# A minibinder interface on a bacterial SCP2 domain-containing protein

Target, a bacterial SCP2 domain-containing protein: MAILFGSQEWVDALKKVLETSQPYKEAAKKWEGDLYIIVEPDASYKNRHVLYLDLWHGECREARVITDENEKSPKYRIFGPFTNMKQILDKKVDPVQSMMTGRIKVKGDMAQIMKMPRAAVELVNCMTGFETVFPD

Starting minibinder, 64 residues: MLTKREKYFKFFVKNLKKQARENGSDISDEKFLKFAKYVFDMLGEPFDEKDIEFLEKALKEENQ

The two are predicted to dock like this:
Amino acid sequence: MAILFGSQEWVDALKKVLETSQPYKEAAKKWEGDLYIIVEPDASYKNRHVLYLDLWHGECREARVITDENEKSPKYRIFGPFTNMKQILDKKVDPVQSMMTGRIKVKGDMAQIMKMPRAAVELVNCMTGFETVFPD
Amino acid sequence: MLTKREKYFKFFVKNLKKQARENGSDISDEKFLKFAKYVFDMLGEPFDEKDIEFLEKALKEENQ
């Protein structure tokens, strides 16, 4: 059954896929840092989402939808318009290339992010490990 | 006129340097080259001496 994008069920499903993905665990085995993924509204999508992932040594220790952005102080913020995020989720544009071209923006230590580009690719691969439905 | 690949490298360098500056992150030219090599390896694309030359040219222009 398809899972609504931006719901708690969606981030729960992602966490479950991350827990069983050996490619993600290997690519992210040295990663230390929680993050917000912030989906900004645009002409094609009216909702804003803040998704929290506590990523540590190839594990996802917590996955939550955030309604109060001050609730957490994540080490990294990854943000951009829905259209750009959807292209990444659909595998039409590589997530690392998207950062390189400014289609998505980063707040945090970019030198650390640039050390582990495969972790970003495998995170997105995990997001395709279940079927997503988008709100109207 | 710039080739498609030269335009790509200029755009790549400009946007990454802008983001690094905004984040207070120190990204040396050596780190840019290493990162570019990782990305091309990850995509299964060759990264030859001409690509290095284009990237170095773009970095030199952006550092001005």

The site on the target centred on nonpolar helical residues, including V96, M99, M100, M110, M114 and P117. Around them lay the more polar D94, Q97, T101 and R118, and a strand and loop from K105 to G108 that offered backbone hydrogen bonds. The binder faced this surface with helix 1, helix 2 and the loop between them.

All structures and statements about binding here come from computation, and none from experiment. Each candidate carried one swap in the binder and was compared with the incumbent, the best design up to that point.

## The end of helix 2 and the rim near target Q97

L43P was predicted to impair binding severely. Binder L43, at the end of helix 2, had rested against target D94 and Q97, and with proline there the model found no reliable arrangement of the complex. Proline lacks a backbone NH and restricts the chain, so it may have distorted the helix end as well as removing the leucine contacts.

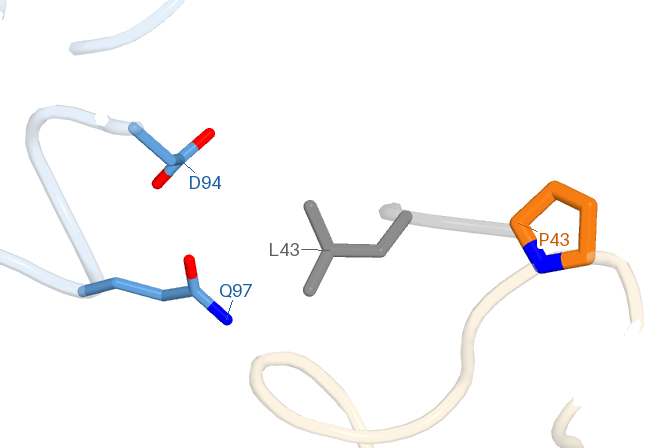
L43P laid onto the earlier design's pose, with the old side chain in gray, the new one in orange and target D94 and Q97 in blue. The close-ups each come from a single predicted structure, whose polar contacts are dashed; only those that persist from model to model count as bonds in the text.

L43K scored about level with the incumbent, which stayed in place. The lysine lost the contact with target D94 and only grazed Q97. Since giving up most of the leucine's packing cost so little, the proline result probably arose from an effect on the backbone.

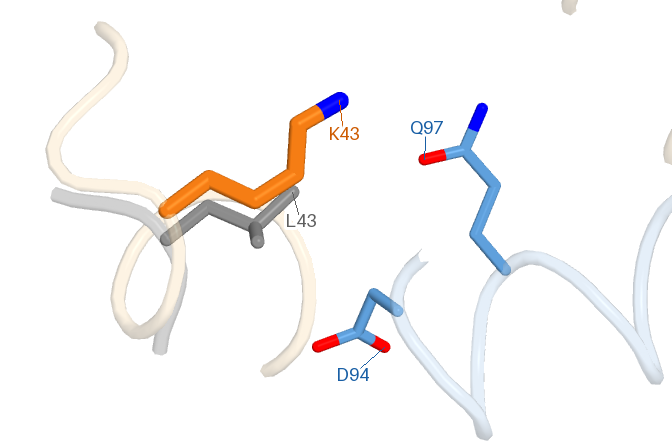
L43K beside target D94 and Q97.

D41E was predicted to be tolerated, without a gain, and was not kept. Neither aspartate nor glutamate at this helix 2 position made a lasting contact with the target. The swap preserved the negative charge and added one methylene group, leaving little for the interface to respond to.

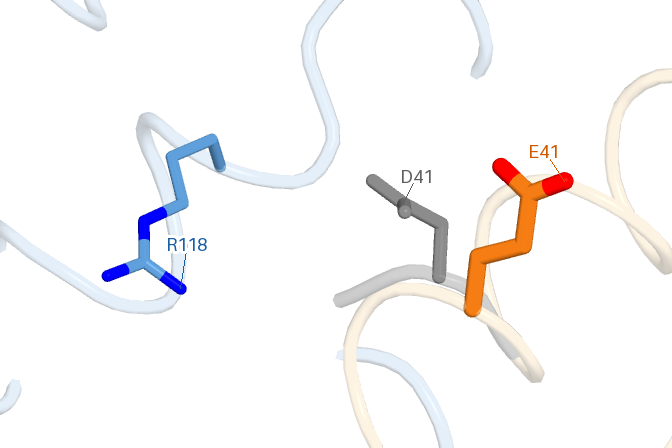
D41E, shown with target R118.

In helix 1, Y8T left the expected affinity essentially unchanged and was set aside. Binder Y8 had only brushed target Q97 and M100, and the shorter threonine held no consistent contact. Further along the helix, binder F12 gained a contact with target T101, and binder N15 formed a hydrogen bond to that residue's backbone, but these adjustments brought no net advantage.

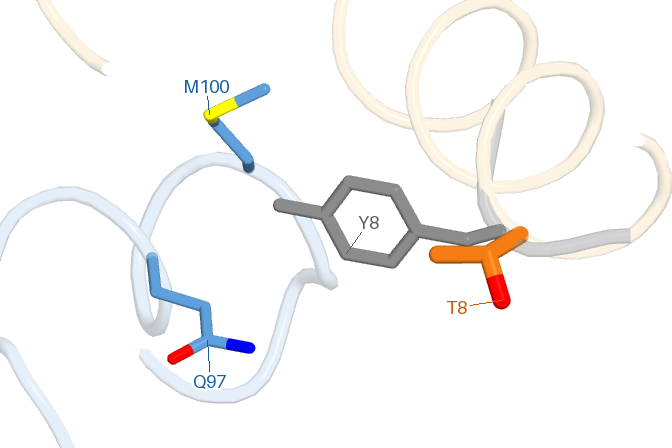
Y8T with target Q97 and M100.

## The methionine-rich patch and its borders

The F35R candidate was far less likely to bind, by the model. From helix 2, binder F35 had sat among target V96, M99, M100, M114 and P117, in the middle of the nonpolar patch. The arginine variant could not be placed with confidence. A likely reason is that burying a charged guanidinium group strips away its water, and these side chains offered nothing in compensation.

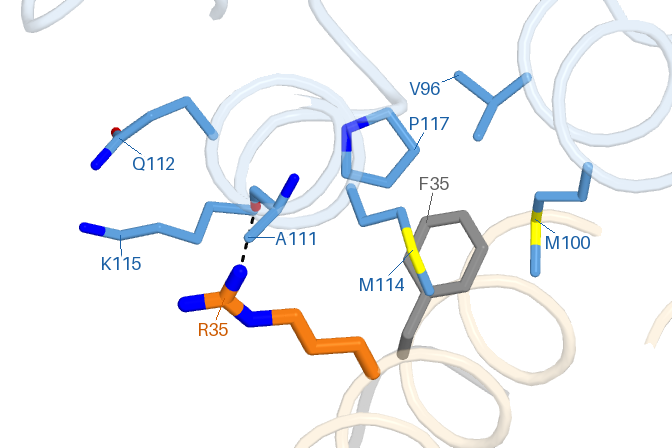
F35R among target V96, M100, M114, P117 and their neighbours.

M42Y scored neither above nor below the incumbent, so methionine stayed. Binder M42, in helix 2, had touched target V96, P117, R118 and V121, whereas tyrosine kept only R118 and V121. Elsewhere, binder S25 settled against target M110 and binder F32 against target M114, which may have offset the loss.

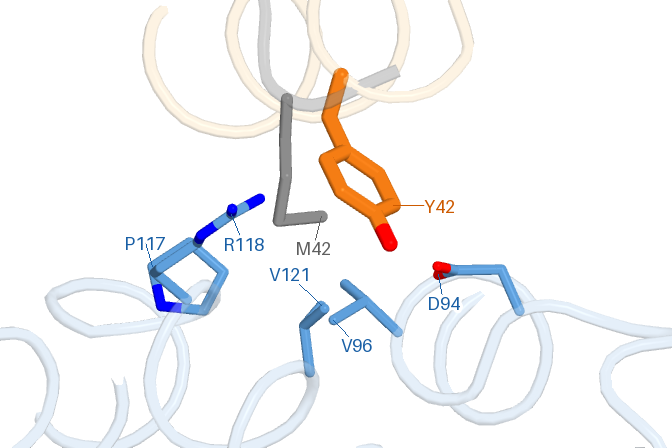
M42Y with target V96, P117, R118 and V121.

Q19M, in helix 1, was predicted to be neutral and was not carried forward. The binder's glutamine had made hydrogen bonds to the backbone of target M99 and V106 while lying against K105 and M110. Methionine gave up those bonds but fitted against target M99, V106 and M110, and binder F32 gained a contact with target M114. Nonpolar packing apparently could stand in for the polar interactions here.

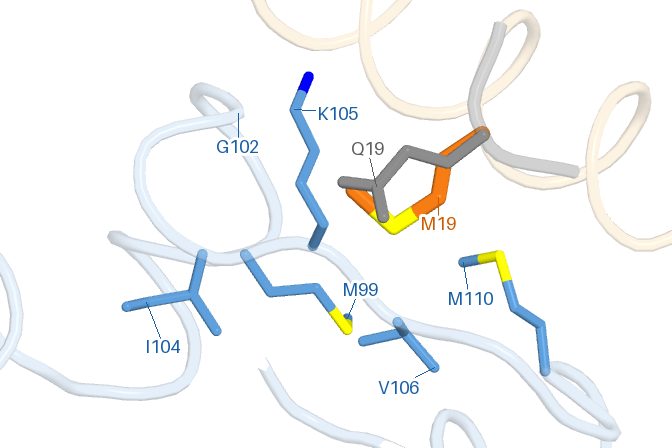
Q19M near target M99, K105, V106 and M110.

For I27Y, the expected result was a large reduction in affinity. Binder I27, in the connecting loop, had nestled against target A111 and M114, and the tyrosine candidate had no dependable bound structure. The long, rigid ring may have been too big for a space that suited a compact aliphatic group.

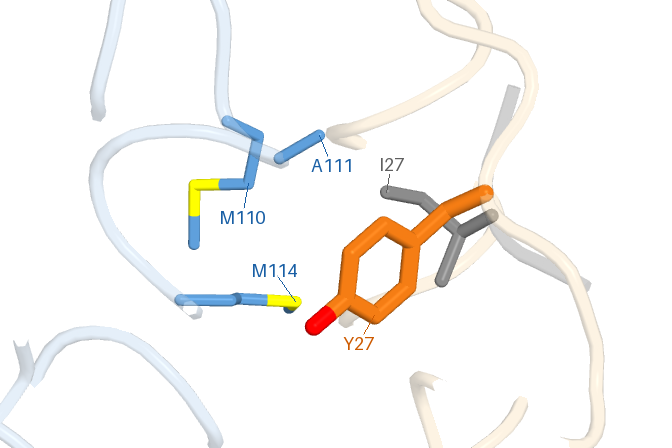
I27Y beside target M110, A111 and M114.

## The helix faces over target M100 and T101

F12Q scored far below the incumbent. Binder F12 had reached from helix 1 to target M100, but with glutamine the model no longer settled on a binding mode. A flexible side chain ending in a polar amide was plausibly a poor partner for that methionine. This result alone did not show whether the position needed an aromatic ring.

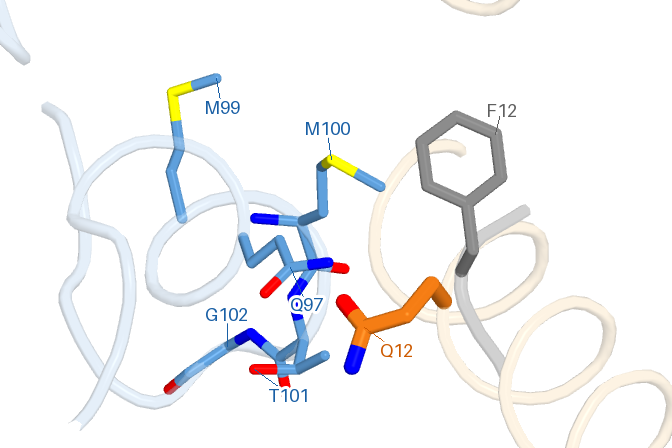
F12Q laid onto the earlier design's pose, with target Q97, M99, M100, T101 and G102.

F35E was predicted to be highly damaging. The binder lost the ring that had bridged target V96, M99, M100, M114 and P117, and no trustworthy complex emerged. With both charges now disfavored at position 35, the problem looked like the burial of charge in a nonpolar site, whatever its sign.

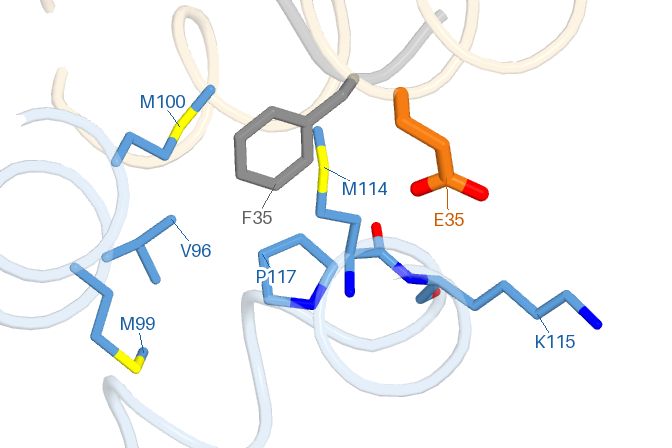
F35E among target V96, M99, M100, M114, K115 and P117.

N15H made binding much less likely in the model. Binder N15, in helix 1, had lain against target T101, while the placement of the histidine candidate was too uncertain to interpret. The bulkier imidazole may not have fitted where the helix passed close to the target, although the contacts did not establish a cause.

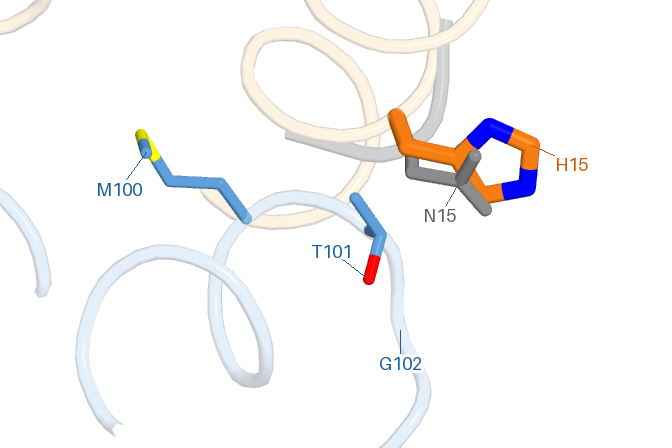
N15H next to target M100, T101 and G102.

F12T was predicted to improve binding, and this candidate became the incumbent. Threonine kept the contact with target M100 that phenylalanine had made, and binder S25 gained packing against target M110. The ring was therefore dispensable. Unlike glutamine, threonine is short and branched, with a methyl group near the backbone, so it may have met the methionine while letting the binder seat more comfortably.

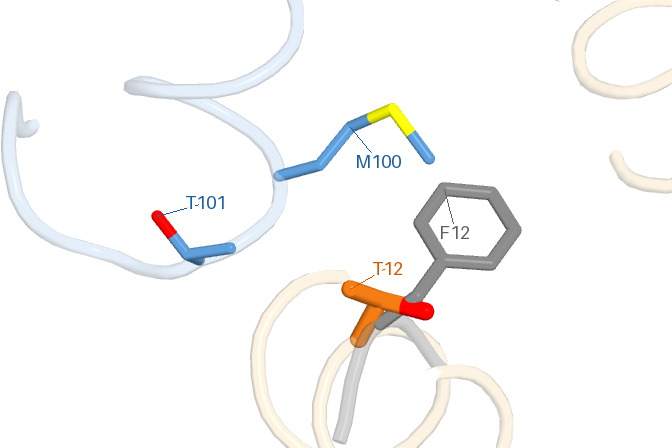
F12T with target M100 and T101.

F35Y, made on the incumbent carrying T12, was expected to reduce affinity sharply. Phenylalanine's contacts across target V96, M99, M100, M114 and P117 gave way to a complex the model could not define. Tyrosine differs only by a hydroxyl, which suggests that this pocket lacked either the room or a hydrogen-bonding partner for even a small polar addition.

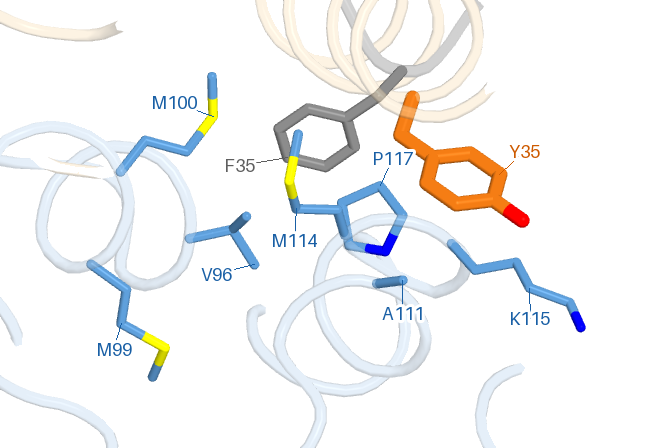
F35Y among target V96, M99, M100, M114 and P117.

## The surface around target P117 and M100

Y38I scored above the incumbent and was carried forward alongside F12T. Both tyrosine and isoleucine at this helix 2 position leaned on target P117, so the contacts did not explain the gain. One possibility is that the smaller aliphatic side chain fitted the proline ring more neatly.

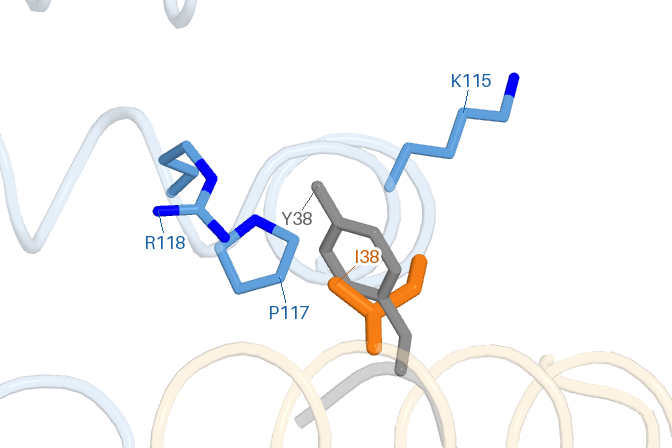
Y38I near target K115, P117 and R118.

T12V made no appreciable difference to predicted binding, and threonine was retained. Valine touched target M100 just as binder T12 had. The two residues have nearly the same shape, with a methyl in valine where threonine has a hydroxyl, so their small, beta-branched form seemed to matter more than that hydroxyl.

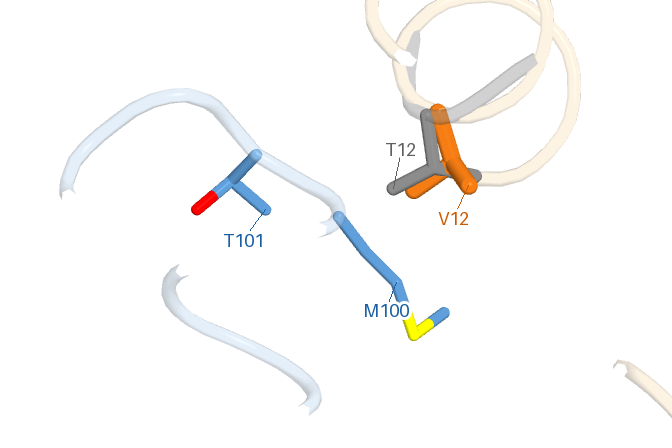
T12V with target M100 and T101.

A36F was expected to enhance affinity greatly, and it joined F12T and Y38I in the incumbent. Binder A36, in helix 2, had made no stable contact, whereas phenylalanine reached target M100. Its neighbour, binder F35, regained the contact with target M99 seen in the starting design, while binder N23 lost one with target M110. The new ring probably filled vacant space beside M100, whose flexible, sulfur-containing side chain is a good partner for aromatic groups.

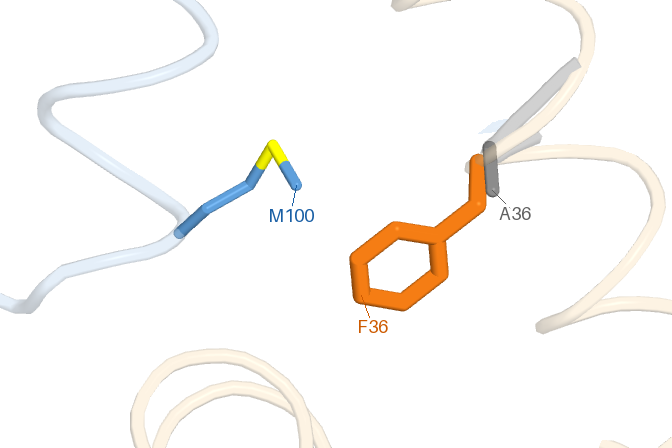
A36F beside target M100.

T12F, which restored the starting residue in this new background, scored below the incumbent and was dropped. Phenylalanine touched target T101 as well as M100, but contacts shifted elsewhere. Target Q97 lost both the hydrogen bond that binder Y8 made in the incumbent and its packing with binder L43, and binder V39 moved from target M100 to P117. The larger residue appeared to gain a local contact at the expense of the wider fit.

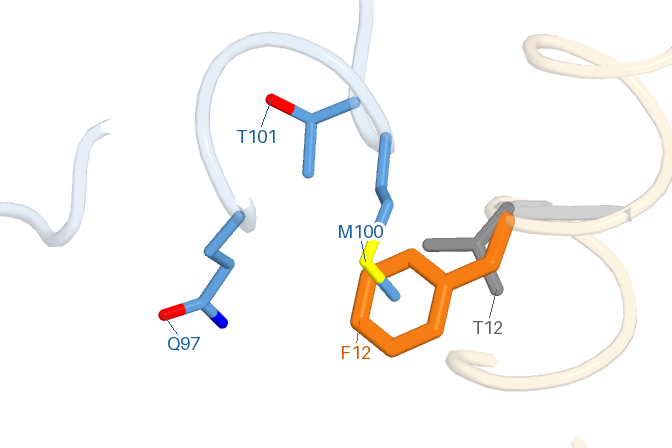
T12F with target Q97, M100 and T101.

M42Q was about as likely to bind as the incumbent, by the model, and did not replace it. Glutamine kept the binder's contacts with target P117 and R118, lost those with V96 and V121, and added a hydrogen bond to the R118 backbone. That bond may have balanced the lost packing. Together with the tyrosine result, this suggested a border position open to quite different side chains.

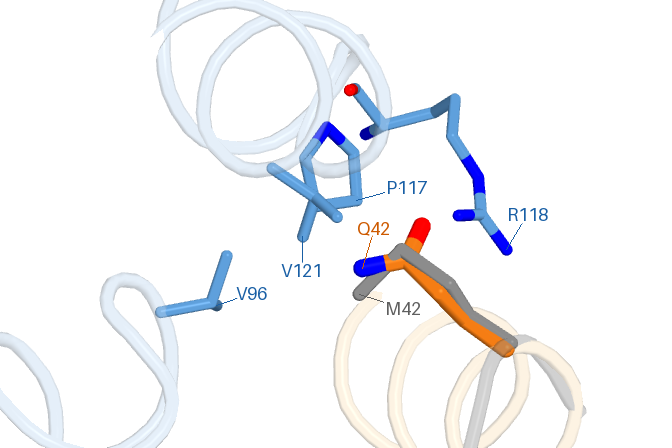
M42Q with target V96, P117, R118 and V121.

## The whole interface

The best design overall carried F12T, A36F and Y38I, and it scored far above the start, with a confidently predicted interface.

Its sequence: MLTKREKYFKFTVKNLKKQARENGSDISDEKFLKFFKIVFDMLGEPFDEKDIEFLEKALKEENQ

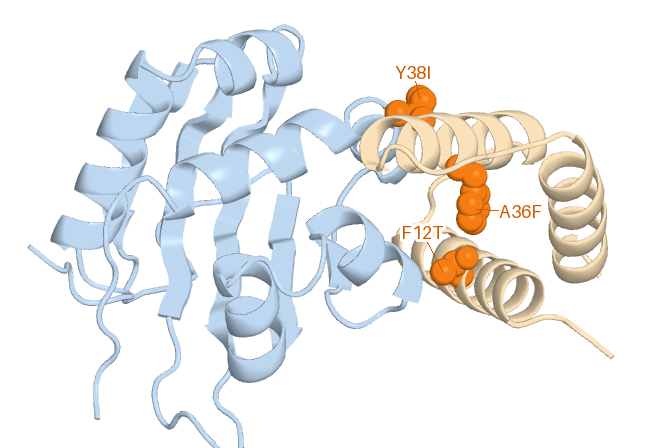
The final complex, with the target in pale blue, the binder in pale orange and the side chains changed by F12T, A36F and Y38I as orange spheres.

The predictions favored a binder that covered the target's methionine-rich patch with well-fitted nonpolar groups. On binder helix 2, that meant phenylalanine at 35 in the central pocket, another at 36 against target M100, and isoleucine at 38 against target P117. On helix 1, position 12 did best with a small, beta-branched residue, either threonine or valine. Asparagine at 15, beside target T101, and isoleucine at 27, beside target A111 and M114, were each preferred to the one larger residue tried.

Around this core, binder Q19, N23 and S25 made modelled hydrogen bonds to the target backbone at M99, V106, G108 and M110. Only Q19 was varied, and methionine served about as well there. Binder positions 8, 41, 42 and 43 also allowed some variation, with no predicted gain. The changes to avoid, according to the predictions, were a charge or a hydroxyl at 35, glutamine or a return to phenylalanine at 12, histidine at 15, tyrosine at 27 and proline at 43. Added bulk was favored only at 36, where a small side chain had left the target's nonpolar surface out of reach.